The target is an L,D-transpeptidase family protein from Streptomyces.

Target sequence: MVVYGDHRDSPDSTLVLYQKRGTLWQQSGSWPSHNGKQGWTTNHREGDERSPVGVFTLSDAGGFLEDPGTRFPYTQDDETFISPYYWDEAHWHDFDYVIAIDYNRLRGTRPDDPTRPLGQSKGGGIWLHVDHEDGTLGCVSVPESAMEYLLRTLDPKDKPVIVMGDRAHLRL

Starting binder sequence: SKEEFLRQYRGMFKMMGPTHRRKIKKFMKEFAKKYGYGDFSEIPVDDFDLEKLLELLREIYSDPEMREKLIKALKEYFRKNPPF

All structures and outcomes here are computed predictions, not measurements.

## Step 1: Phe5→Met

Binder Phe5, in helix 1, rests against target Tyr85 and Tyr86. Incorporating Phe5→Met is predicted to reduce affinity, and the starting design remains the running best. The variant cannot be placed reliably on the target, so its contacts are unknown. A flexible methionine may suit the two tyrosines less well than a flat ring.

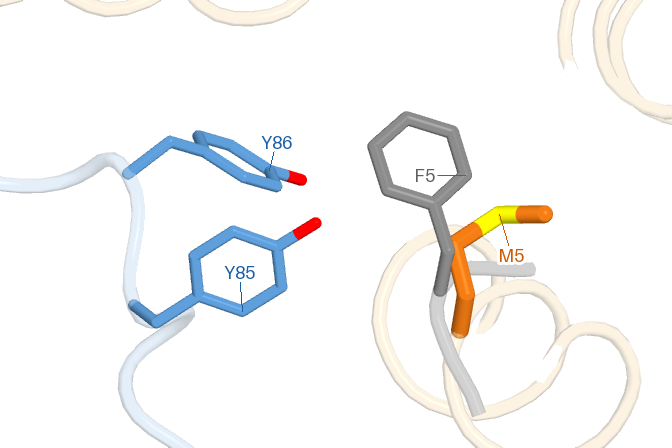
Phe5→Met beside target Tyr85 and Tyr86, with the old side chain gray, the new one orange and target residues blue. In every panel, a dashed line is a polar contact in that particular model; some don't hold up in repeat predictions, and the text doesn't count them.

## Step 2: Lys72→Glu

Binder Lys72, in helix 5, has no persistent target contact. Should the binder carry Lys72→Glu, its predicted affinity holds steady, and the substitution is not kept. Glutamate also stays clear of the target, which probably explains why the charge reversal matters little.

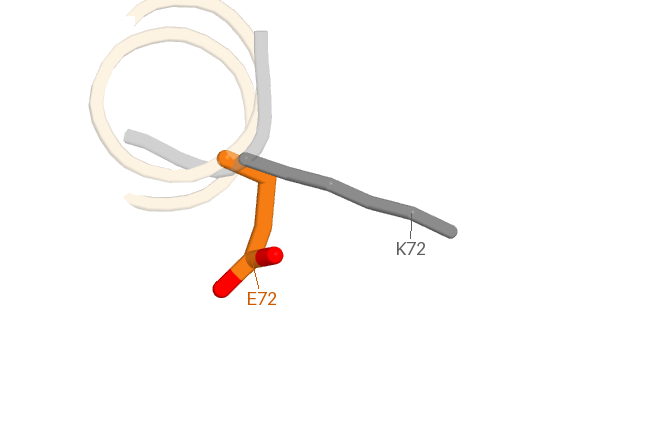
Lys72→Glu, with no target residue close enough to draw.

## Step 3: Tyr9→Ile and Phe84→Ser

Binder Tyr9, in helix 1, grazes target Tyr86. The binder's terminal Phe84 lies against target Trp87 and Phe95, and its backbone hydrogen-bonds to His132. The double variant is predicted to bind about as tightly as the running best and is not kept.

Ile9 still grazes Tyr86. Ser84 loses Trp87, retains the other two contacts and adds hydrogen bonds to target His91 and Asp94. Elsewhere, binder Phe5 leaves Tyr85, and binder Gln8 loses its contact with target Pro84 and its hydrogen bond to the Tyr85 backbone. The new polar bonds may offset these losses, but the two substitutions cannot be judged separately.

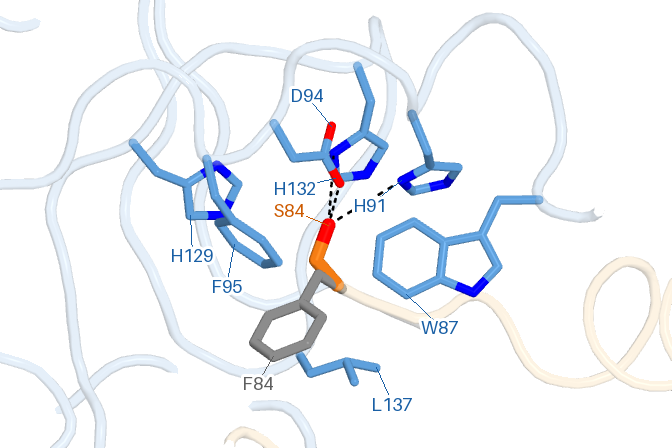
Phe84→Ser among target residues including Trp87, His91, Asp94, Phe95 and His132.

## Step 4: Phe48→Leu

Binder Phe48 sits in a loop, without lasting target contact. For the Phe48→Leu variant, we expect stronger binding, and it becomes the running best. Leu48 does not engage the target either, so the contacts leave the gain unexplained.

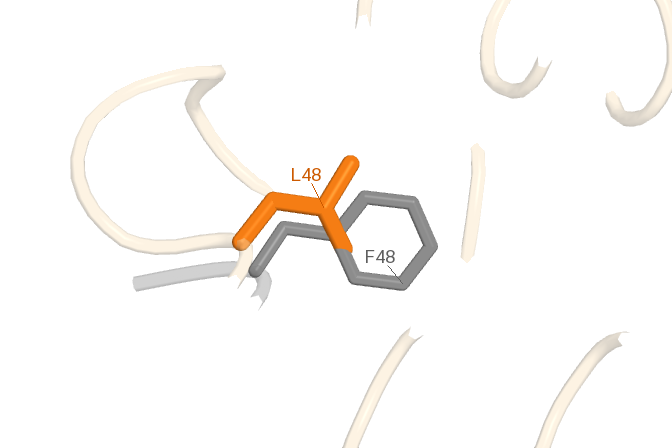
Phe48→Leu, with no target residue within drawing range.

## Step 5: Met15→Ile

Binder Met15, in helix 1, packs against target Phe95 and Trp127. Met15→Ile gives a computed gain in affinity and is carried forward. Ile15 keeps both partners, and two salt bridges appear, from binder Arg7 to target Asp78 and from binder Lys14 to target Glu79. The stiffer, branched side chain may seat the helix better against this aromatic patch.

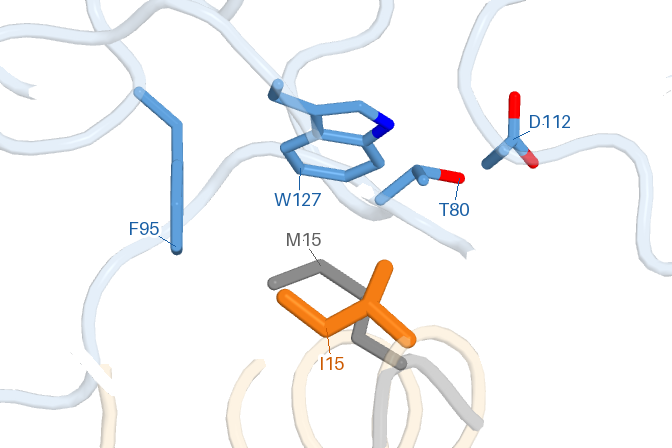
Met15→Ile with target Thr80, Phe95, Asp112 and Trp127.

## Step 6: Tyr35→Asn and Glu59→Gln

Neither binder Tyr35, in helix 2, nor Glu59, in helix 4, touches the target consistently. Placed together in the running best, Tyr35→Asn and Glu59→Gln seem inconsequential for predicted binding and are not kept. Both new residues also lie outside the interface, the likely reason that little changes.

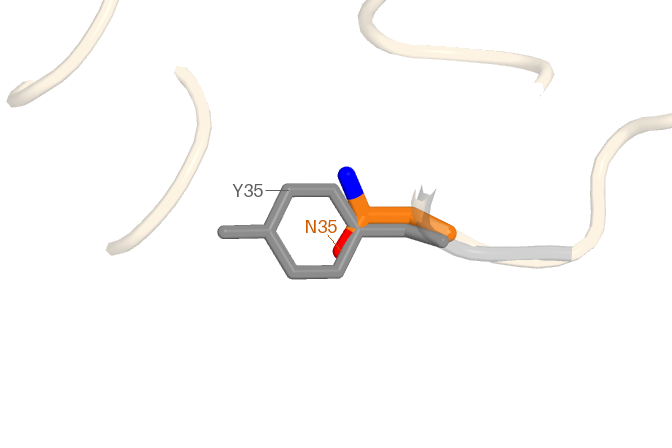
Tyr35→Asn, with no target residue near enough to show.

## Step 7: Phe84→His

Binder Phe84 now contacts target Cys139 as well as Trp87 and Phe95, with its backbone still bonded to His132. Incorporating Phe84→His lowers predicted affinity, so phenylalanine stays.

His84 retains Phe95 and the backbone bond but loses Trp87 and Cys139, and the bridge from binder Lys14 to target Glu79 disappears. Histidine apparently gives up hydrophobic packing without gaining the hydrogen bonds that serine makes in step 3.

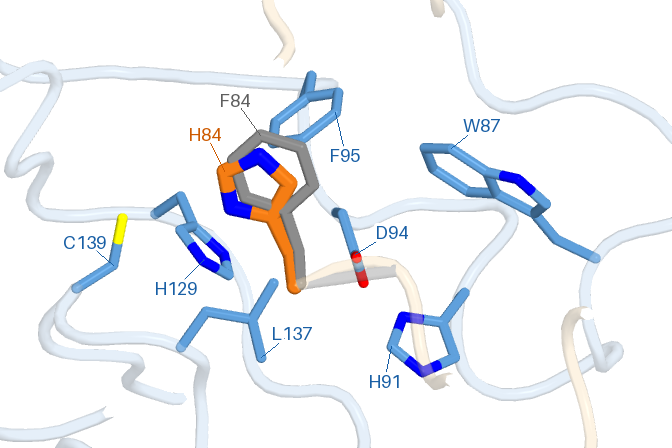
Phe84→His among target residues including Trp87, Phe95 and Cys139.

## Step 8: Gln8→Leu

Binder Gln8, in helix 1, lies against target Ile82 and Pro84 and hydrogen-bonds to the Tyr85 backbone. Should the binder carry Gln8→Leu, its predicted affinity falls sharply, and the running best is unchanged.

Leu8 touches all three residues but cannot form the hydrogen bond. Binder Thr19 gains target Gly47, while Phe5 loses Tyr85 and the Arg7 and Lys14 salt bridges break. Glutamine's amide probably helps position helix 1. The missing bond may not be the whole cause, since step 3 loses it without a net penalty.

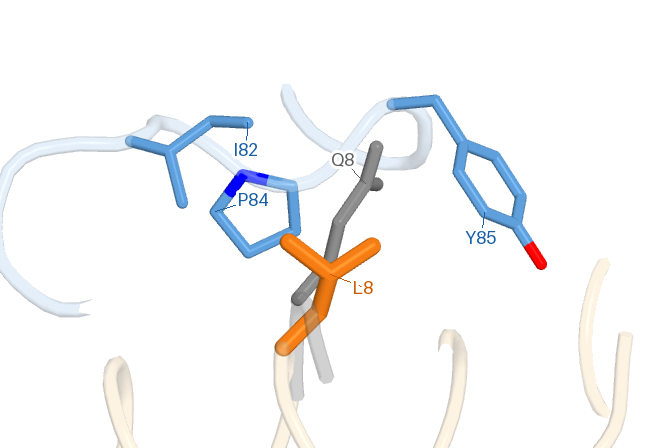
Gln8→Leu with target Ile82, Pro84 and Tyr85.

## Step 9: Phe5→Leu

Binder Phe5 still rests on target Tyr85 and Tyr86. The Phe5→Leu variant is predicted to bind more loosely than the running best and is set aside. Leu5 holds neither tyrosine, although binder Ile71 gains a contact with Tyr86. Together with the methionine result, this suggests that the site needs an aromatic ring's reach and flat face, beyond hydrophobicity alone.

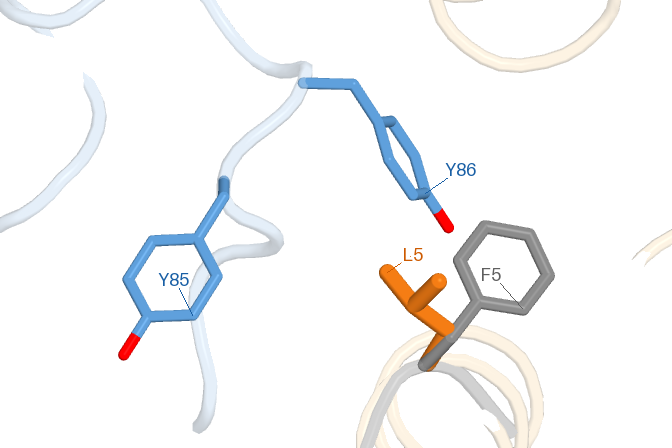
Phe5→Leu beside target Tyr85 and Tyr86.

## Step 10: His20→Glu and Ser62→Lys

Binder His20, in helix 2, packs against target Leu137, while Ser62, in helix 4, has no regular target contact. With both substitutions we expect stronger binding, and the variant becomes the running best.

Glu20 keeps Leu137 but brings its negative charge near target Glu49, normally an unfavorable pairing. Lys62 stays off the interface. The contacts do not explain the gain, and neither substitution can be credited alone.

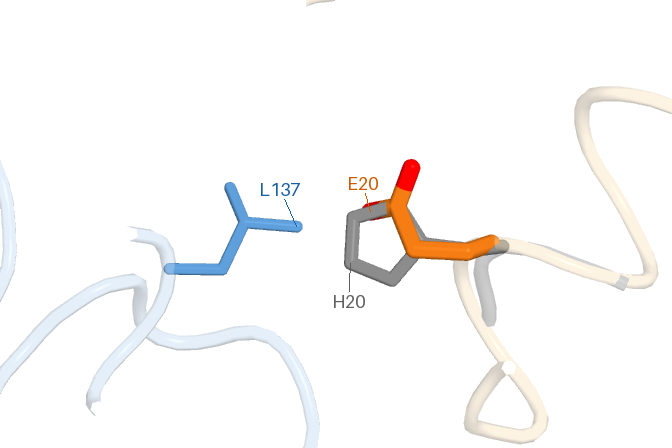
His20→Glu beside target Leu137.

## Step 11: Gln8→Tyr

Binder Gln8 retains its contacts with target Ile82 and Pro84 and its bond to the Tyr85 backbone. Gln8→Tyr gives a large computed loss in affinity and is not kept.

Tyr8 spreads across target Ile82, Ser83, Pro84 and Tyr85, but the hydrogen bond is gone, as is the Lys14 bridge to target Glu79. As with leucine, extra packing apparently cannot replace a slender polar side chain that fits against the target backbone.

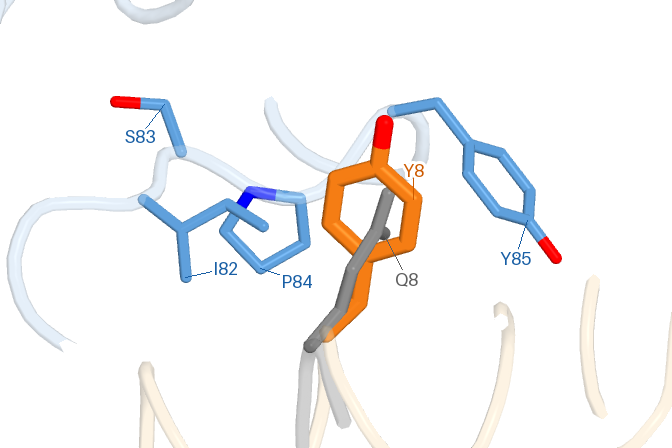
Gln8→Tyr with target Ile82, Ser83, Pro84 and Tyr85.

## Step 12: Ser1→Gly

Binder Ser1, at the N-terminus, makes no stable target contact. Placed in the running best, Ser1→Gly seems favorable to predicted binding and is carried forward. Gly1 makes no stable contact either, so the interface offers no explanation.

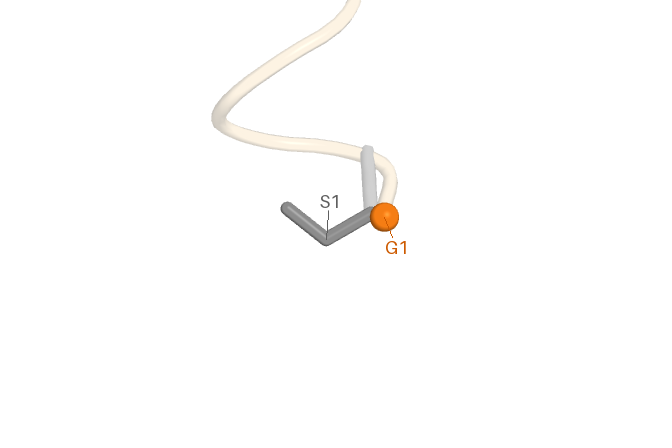
Ser1→Gly, with no target residue close enough to draw.

## Step 13: Pro83→Asp

Binder Pro83, in the C-terminal loop, nestles against target Trp87 and His91. Incorporating Pro83→Asp is predicted to reduce affinity greatly, so proline stays. No trustworthy bound arrangement emerges, leaving the new contacts unknown. Losing the proline ring may loosen the tail, and a charge is probably poorly accommodated against tryptophan.

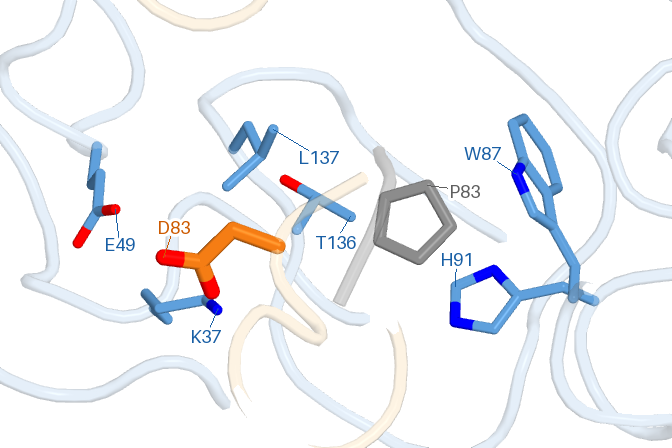
Pro83→Asp laid onto the earlier design's pose, among target residues including Glu49, Trp87 and His91.

## Step 14: Pro83→Ser

Binder Pro83 again starts against target Trp87 and His91. Should the binder carry Pro83→Ser, its predicted affinity falls, and the substitution is dropped. Ser83 keeps Trp87 but loses His91. A penalty even for an uncharged replacement suggests that proline's shape and rigidity matter, with aspartate's charge adding a further cost.

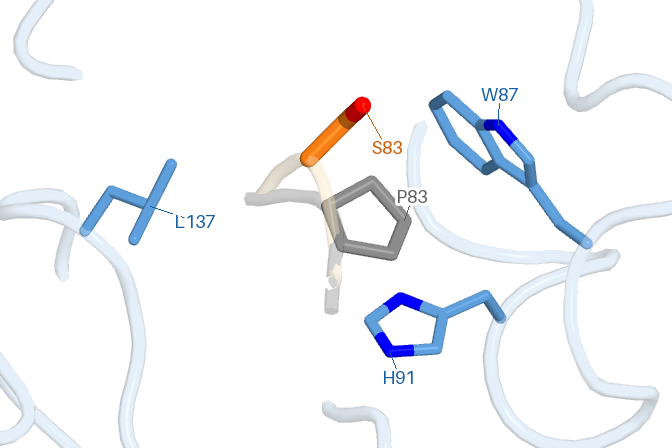
Pro83→Ser with target Trp87, His91 and Leu137.

## Step 15: Arg7→Gln

Binder Arg7, in helix 1, lies against target Asp78 and Glu79, forming a salt bridge with Asp78 and a hydrogen bond to its backbone. The Arg7→Gln variant is predicted to bind on par with the running best and is not kept.

Gln7 touches only Glu79, and binder Arg10 and Lys14 both lose their bridges to that residue. These charge pairs apparently contribute little, perhaps because water competes for them.

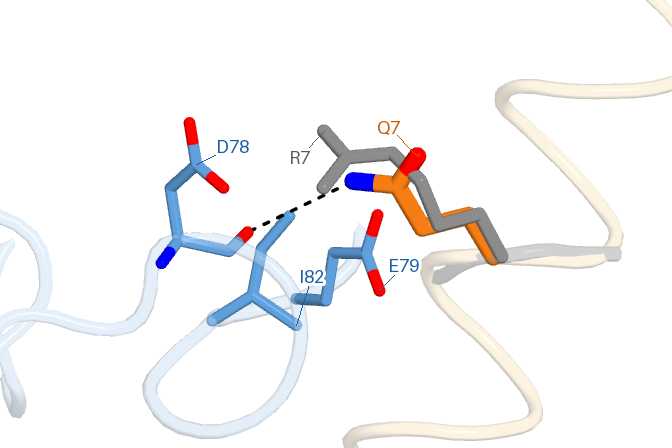
Arg7→Gln with target Asp78, Glu79 and Ile82.

## The final design and the target's preferences

The best design overall carries Ser1→Gly, Met15→Ile, His20→Glu, Phe48→Leu and Ser62→Lys. Its interface is modelled with confidence, and it is predicted to bind far better than the starting design.

Final binder sequence: GKEEFLRQYRGMFKIMGPTERRKIKKFMKEFAKKYGYGDFSEIPVDDLDLEKLLELLREIYKDPEMREKLIKALKEYFRKNPPF

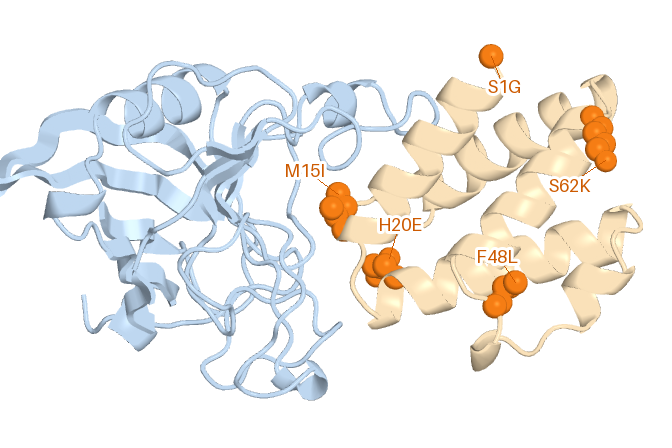
The final complex, with the target pale blue, the binder pale orange and side chains that differ from the start as orange spheres.

The predictions favor a binder that covers the target's aromatic stretch from Tyr85 to Trp87. They prefer an aromatic ring at binder position 5, glutamine at 8 to meet the Tyr85 backbone, and branched, hydrophobic isoleucine at 15 against target Phe95 and Trp127. In the tail, they favor proline at 83 against target Trp87 and His91, and phenylalanine over histidine at 84, where a hydrogen-bonding serine may be tolerated.

Binder Met12, Ile71, Leu74, Lys75 and Phe78 complete the packing around the aromatic stretch, and Pro18 and Thr19 meet target Glu46, though none of these is varied. The salt bridges to target Asp78 and Glu79 appear dispensable, and the gains involving binder positions 1, 20, 48 and 62 yield no clear chemical rule. The predictions argue against methionine or leucine at position 5, bulky or nonpolar replacements for Gln8, and replacing Pro83, especially with a negative charge.